# Mutating a nanobody against a bacterial GYD domain-containing protein

Target, a bacterial GYD domain-containing protein: MATYVILAKFTDQGIKTVKNTPKRAAQVAEMATGFGCKVTNVYWTLGEYDVVVTLDAPDDQSLCALGMAIGAQGNVHTQTLRAFTKDEIGAIVAKLP

Starting nanobody (VHH): QVQLQESGGGLVQAGGSLRLSCAGSGRGFGIRMMAWFRQAPGKEREFVSSISGGGSSTVYRDSVKGRFTIARDNAANAVYLQMNSLKPEDTAVYYCAAIDVEELKLYWGQGTQVTVSS

The predicted pose of the binder on its target:
Amino acid sequence: MATYVILAKFTDQGIKTVKNTPKRAAQVAEMATGFGCKVTNVYWTLGEYDVVVTLDAPDDQSLCALGMAIGAQGNVHTQTLRAFTKDEIGAIVAKLP
Amino acid sequence: QVQLQESGGGLVQAGGSLRLSCAGSGRGFGIRMMAWFRQAPGKEREFVSSISGGGSSTVYRDSVKGRFTIARDNAANAVYLQMNSLKPEDTAVYYCAAIDVEELKLYWGQGTQVTVSS
């Protein structure tokens, strides 16, 4: 399992139907489980991005397939970050000379 | 709609094997991504394994990798979970699910009980 952060901006369609955003997020979290992914947190944010999602995925292909399924709904444009937990970053830093 | 029915559960000793079956009906079974989930008493339902519509891509929960194998037979409209080297921690109700990407939801079977005794 690997950790990812998704930064999302509403499309025109997404913002015009924004009253649905809590229900859409719940539906996405449920569907994500079918891809082996687990949504851990969802935040609606002020600033450049409208939604920030944290999730775990078994591999990049599963995360990518989920991202395409979400994007195909037409409500958000996303940017995905591969993230490292505290323990993971500790192991990575230990590789430094 | 999609209708799913699991079978093949039962009582088995630790180290034993079971094969679960999921019989599906409805249009487009062979193109749907299918998955197995399980739920132990007092716990949340958790992902076990999934398989693509064509059967060429599989995903496993880490704790079952190497012990469980998902397969499908699209001619029979069936998905299987071969469970080897069973542990008491595998005791749960096992659910088959069909993934509906367009509707952003899963369709669930009714579940089959698996009990692994020590």

The site is mostly helical. The binder's CDR3 sets Ile99, Val101, Leu104 and Leu106 against target Gln27, Glu30, Met31, Gly34, Ala69 and Gln73. Binder Met33 in CDR1 meets target Phe35, Val59 in CDR2 meets target Pro58, and framework Phe37 and Phe47 cover target Thr33, Gly34 and Gly36. Numbering is sequential along each chain, not by an antibody scheme.

All structures and binding outcomes here are computed, not measured.

## Design 1: I99M and L104Q

Is the variant with I99M and L104Q predicted to improve on the starting design?

Result: No, it is a large step backward. In CDR3, Ile99 originally rests on target Gly34, and Leu104 on target Gln27, Met31 and Gln73. The variant has no reliable pose. Polar glutamine may cover the methionine poorly, but neither mutation is tested alone.

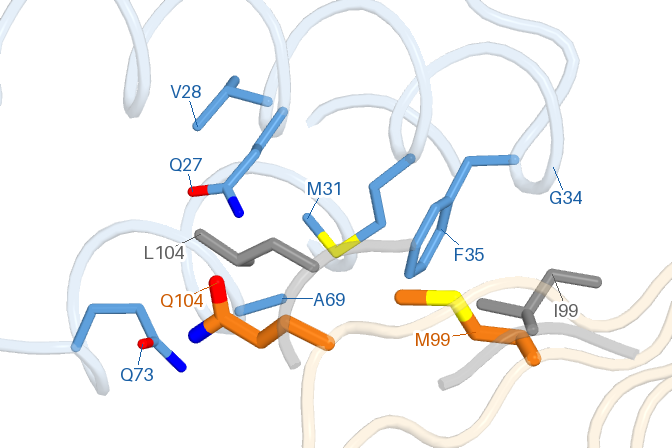
L104Q and I99M overlaid on the earlier pose, with old side chains gray, new ones orange, and target residues, including Gln27, Met31 and Gly34, blue. Dashes in these pictures mark polar contacts in a single prediction; the text follows the consensus of the predictions, so the two can differ.

## Design 2: M33R, S56R and L104P

Relative to the running best, do M33R, S56R and L104P give tighter or looser predicted binding?

Result: Far looser. Binder Met33 and Leu104 start in contact with the target, unlike Ser56 in CDR2, and afterward the nanobody cannot be placed confidently. Proline removes leucine's reach and constrains the backbone, making it a plausible culprit.

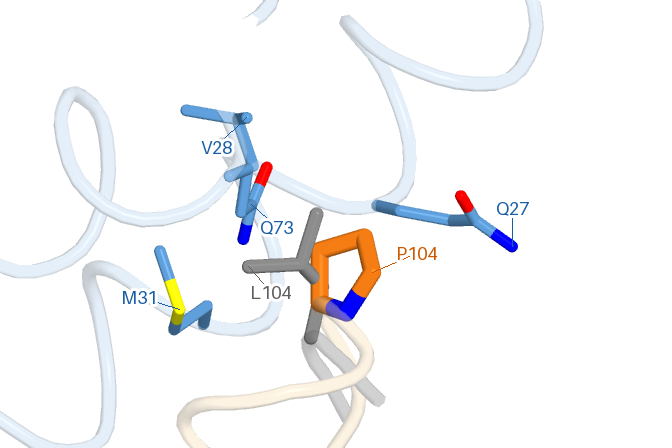
L104P beside target Gln27, Val28, Met31 and Gln73.

## Design 3: L106R

Could L106R boost affinity for the target?

Result: No, predicted binding falls sharply. Binder Leu106 lies against target Glu30 and Met31, while the arginine variant finds no dependable pose. Despite the nearby glutamate, this spot appears to favor nonpolar packing over an opposite charge.

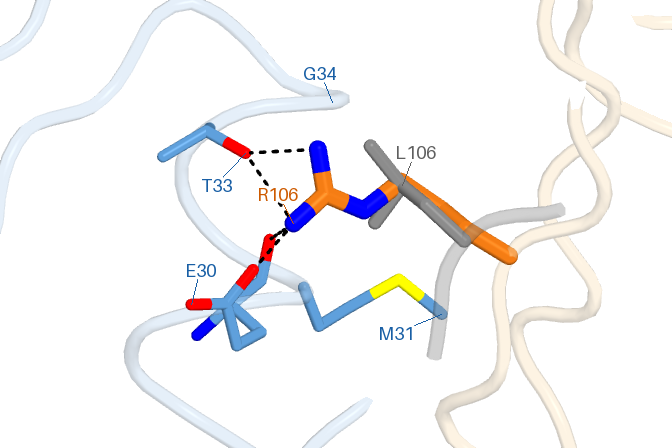
L106R with target Glu30, Met31, Thr33 and Gly34.

## Design 4: M33R

Would the M33R variant be preferred over the running best?

Result: Yes, it is predicted to bind better and becomes the running best. Both residues at this CDR1 position lean on target Phe35. Arginine can lie favorably against an aromatic ring, though the unchanged contact does not explain the gain. The loss in design 2 now points toward S56R or L104P.

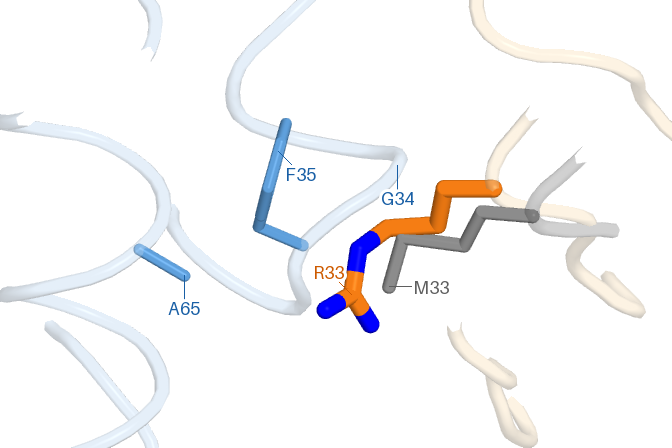
M33R near target Gly34, Phe35 and Ala65.

## Design 5: I99V and K105R

Does the variant with I99V and K105R outperform the running best?

Result: Yes, it is predicted to bind better, and both mutations are kept. Binder Val99 retains target Gly34 and adds Met31, which binder Arg105 grazes where lysine had no steady contact. Binder Leu104 gains target Val28, while binder Leu106 loses target Met31. The smaller valine may let CDR3 settle differently, but its share of the gain is unknown.

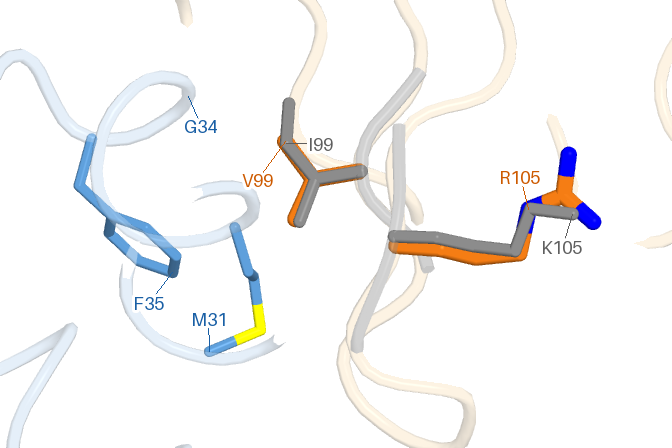
I99V and K105R with target Met31, Gly34 and Phe35.

## Design 6: V59N and L106M

Would ordering the V59N and L106M variant give me a better binder?

Result: No, a much worse one is predicted. Binder position 59 trades packing against target Pro58 for a hydrogen bond to Ser62. Binder Met106 reaches target Met31 and Gly34 as well as Glu30, while binder Leu104 loses target Val28. The hydrogen bond may not repay the lost nonpolar contacts.

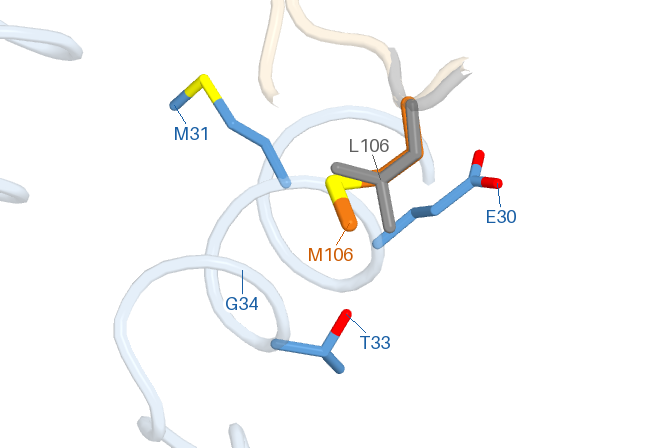
L106M beside target Glu30, Met31, Thr33 and Gly34.

## Design 7: E102N, L104I and L106F

Are E102N, L104I and L106F predicted to improve on the running best?

Result: No, they are a major step backward. Beforehand, binder Glu102 skims target Gln73, binder Leu104 spans target Gln27, Val28, Met31 and Gln73, and binder Leu106 meets target Glu30. Afterward, no trustworthy pose emerges. Both leucine replacements are hydrophobic, so shape may matter, although E102N could also contribute.

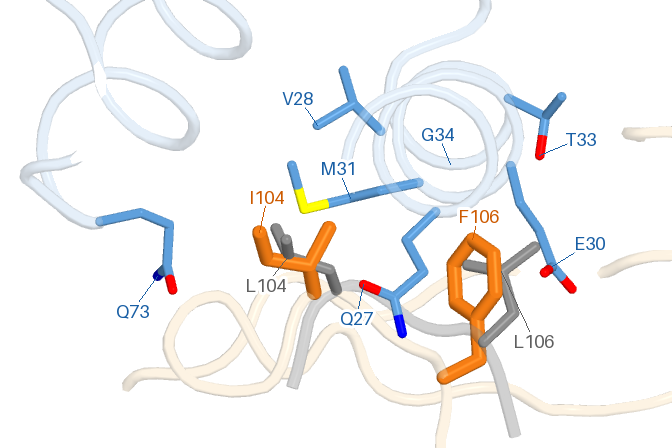
L104I and L106F among target Gln27, Glu30, Met31 and Gln73.

## Design 8: S50D and L104Y

Is the variant with S50D and L104Y a tighter or looser binder than the running best?

Result: Much looser, by prediction. Binder Tyr104 keeps leucine's partners and adds target Arg24, but binder Leu106 loses target Glu30. In CDR2, Asp50 brushes target Gly34 and Phe35 as serine did, plus Gly36. The bulky ring may displace its neighbor, or the aspartate may lack a charge partner.

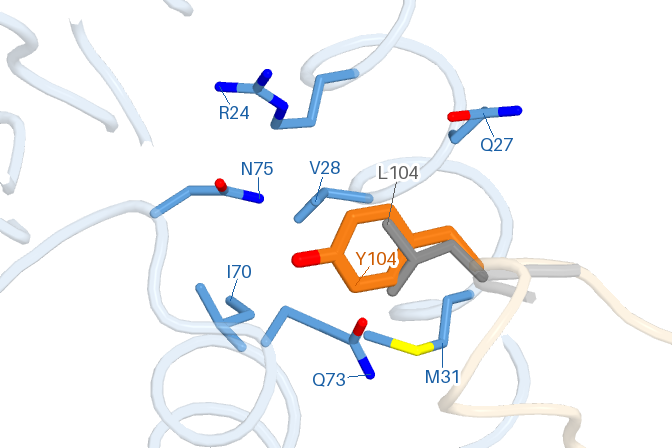
L104Y with target Arg24, Gln27, Val28, Met31 and Gln73.

## Design 9: R33A, A35S and V101L

Could R33A, A35S and V101L strengthen binding?

Result: No, they are expected to weaken it greatly. In the running best, CDR1 Arg33 meets target Phe35 and CDR1 Ala35 grazes target Gly34. Binder Val101 sits against target Met31 and Ala69, with a backbone hydrogen bond to Gln73. The variant's placement is uncertain, so an uncovered ring or crowding by leucine are only possible causes.

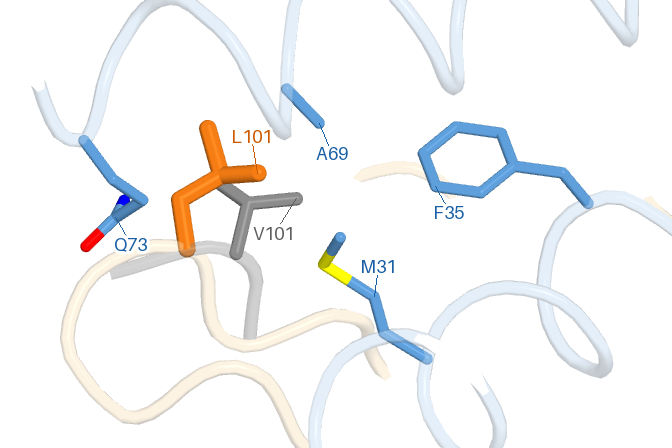
V101L amid target Met31, Phe35, Ala69 and Gln73.

## Design 10: R33T, S50L and E103S

Would the variant with R33T, S50L and E103S be preferred for engaging the target?

Result: No, the running best is predicted to bind far better. The mutations replace binder Arg33 on target Phe35, binder Ser50 at the edge of target Gly34 and Phe35, and CDR3 Glu103, which skims target Gln27. No convincing pose results. Threonine may be too short, or leucine too large.

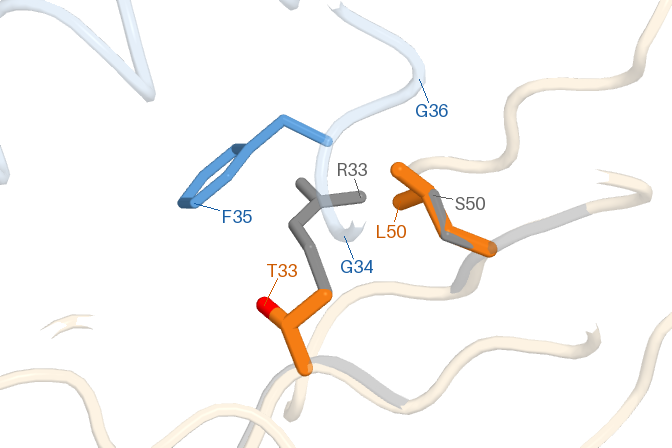
R33T and S50L overlaid on the earlier pose, with target Gly34, Phe35 and Gly36.

## Design 11: R33T, S50R and D100I

Does the variant with R33T, S50R and D100I outperform the running best?

Result: No, it is predicted to underperform badly. Binder Thr33 only brushes target Gly34 and Phe35, while binder Arg50 now presses on that ring and hydrogen-bonds to target Ser62. CDR3 position 100 loses its faint contact with target Met31, and framework Phe37 gains target Gly34. The new contacts apparently cannot offset the costs, which may include losing binder Arg33.

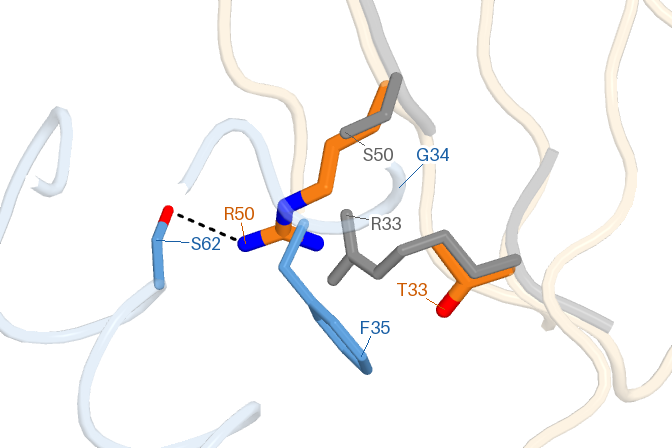
S50R and R33T near target Gly34, Phe35 and Ser62.

## Design 12: E102M and L106N

Would ordering the E102M and L106N variant give me a better binder than I have now?

Result: No, a worse one is predicted. Binder position 102 still just skims target Gln73. Binder Asn106 replaces packing on target Glu30 with hydrogen bonds to its backbone and to target Thr33, and framework Phe37 gains target Gly34. Those bonds may not cover the cost of stripping water from the amide.

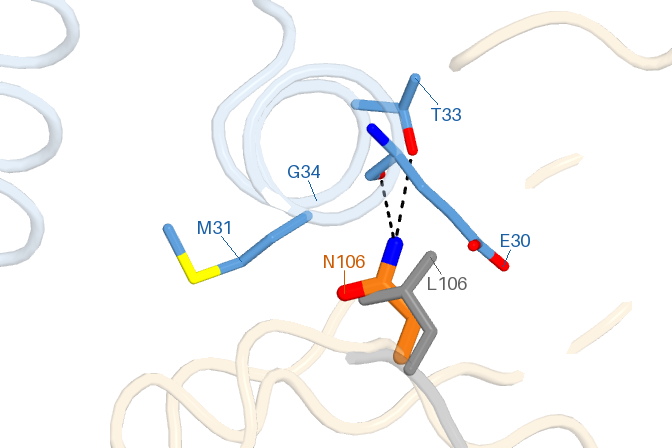
L106N beside target Glu30, Met31, Thr33 and Gly34.

## Design 13: S50D and R105K

Is the variant with S50D and R105K predicted to be an improvement?

Result: No, it is a large setback. Binder Lys105 grazes target Met31 just as arginine does. Binder Asp50 adds target Gly36 to serine's light contacts, and binder Leu104 loses target Val28. Together with design 8, this casts suspicion on a negative charge facing an uncharged surface, though S50D is not tested alone.

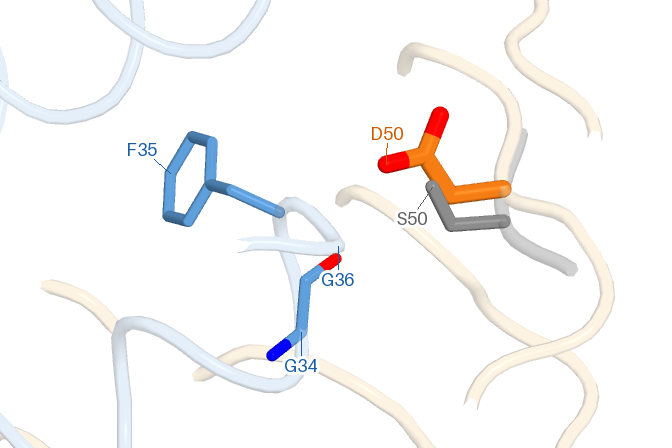
S50D with target Gly34, Phe35 and Gly36.

## Design 14: R33T, G53S and V99I

Do R33T, G53S and V99I make a tighter or looser binder?

Result: Far looser, as modelled. Binder Thr33 gives up target Phe35 and merely brushes Gly34, while CDR2 position 53 still has no steady contact. Binder Ile99 keeps target Gly34 but exchanges Met31 for Phe35, and binder Leu104 loses target Val28. Two previously retained residues are replaced, and either loss could matter.

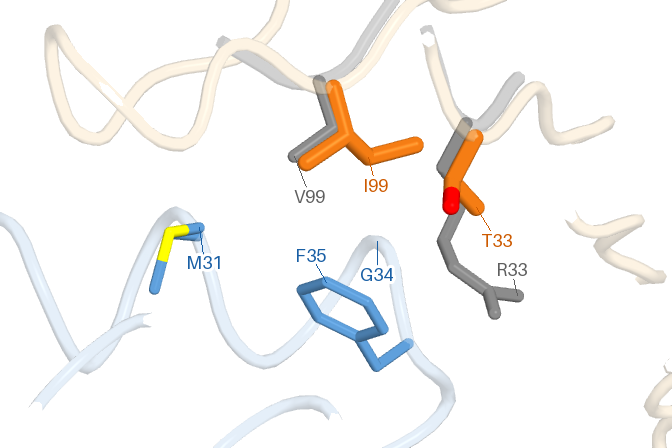
V99I and R33T near target Met31, Gly34 and Phe35.

## Design 15: M34I, S52T and V101T

Could M34I, S52T and V101T boost affinity?

Result: Yes, predicted binding improves, and all three join the running best. Binder Thr101 keeps valine's contacts with target Met31 and Ala69 and the backbone hydrogen bond to Gln73, and adds Phe35. Binder Ala35 settles onto target Gly34, and binder Leu106 regains target Met31. Threonine's valine-like shape probably preserves the fit. Positions 34 in CDR1 and 52 in CDR2 make no steady target contact before or after, but could help by shaping the loops.

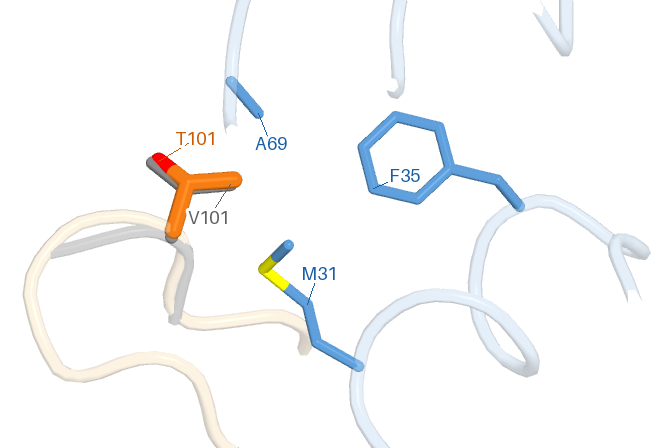
V101T with target Met31, Phe35 and Ala69.

## Design 16: A35Q

Would the A35Q variant be preferred over the running best?

Result: No, the running best is predicted to bind far better. Binder Ala35 rests directly on target Gly34, and glutamine leaves the nanobody without a reliable pose. Glycine allows a very close approach, which probably leaves no room for a long polar side chain.

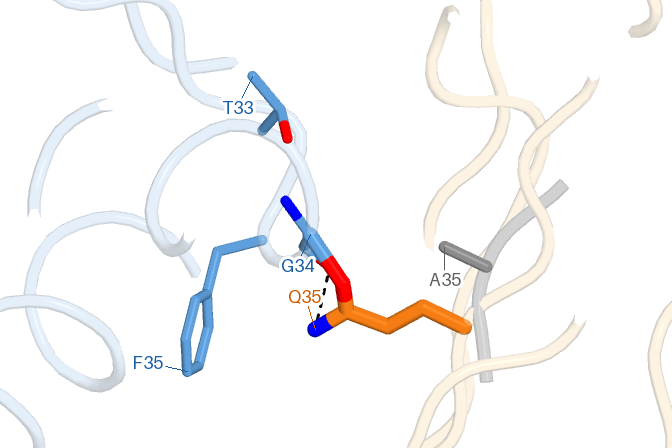
A35Q beside target Thr33, Gly34 and Phe35.

## What the target wants

The overall best is design 15, which carries M33R, M34I, S52T, I99V, V101T and K105R. It has a confidently modelled interface and is predicted to bind far better than the start.

Final sequence: QVQLQESGGGLVQAGGSLRLSCAGSGRGFGIRRIAWFRQAPGKEREFVSSITGGGSSTVYRDSVKGRFTIARDNAANAVYLQMNSLKPEDTAVYYCAAVDTEELRLYWGQGTQVTVSS

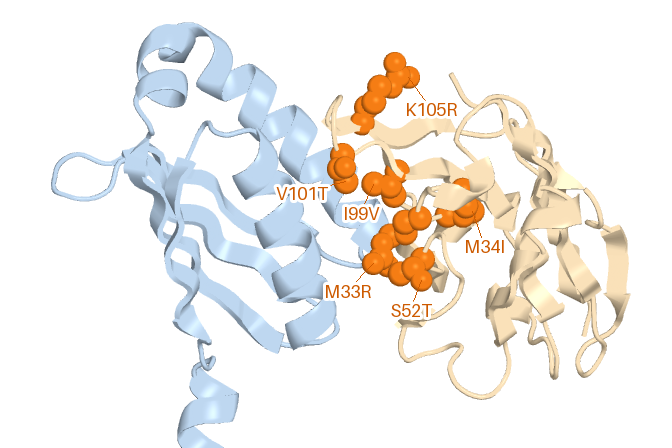
The final complex, with the target pale blue, the binder pale orange and side chains that differ from the start as orange spheres.

The predictions favor a close fit around target Met31, Gly34 and Phe35. On the binder, that means arginine at 33, the only gain isolated to a single mutation, a small alanine at 35, and compact branched residues at 99 and 101. Leucines at 104 and 106 cover the adjoining helical surface, and every design that replaces either fares worse. Binder Thr101 and Glu102 make backbone hydrogen bonds to target Gln73, while binder Phe37, Phe47 and Val59 supply nonpolar contacts with target Thr33, Gly36 and Pro58, respectively.

The predictions most directly disfavor glutamine at binder position 35 and arginine at 106. Combined mutations also argue, less conclusively, against shortening binder Arg33, putting charge or bulk at 50, or trading nonpolar packing at 59 and 106 for hydrogen bonds.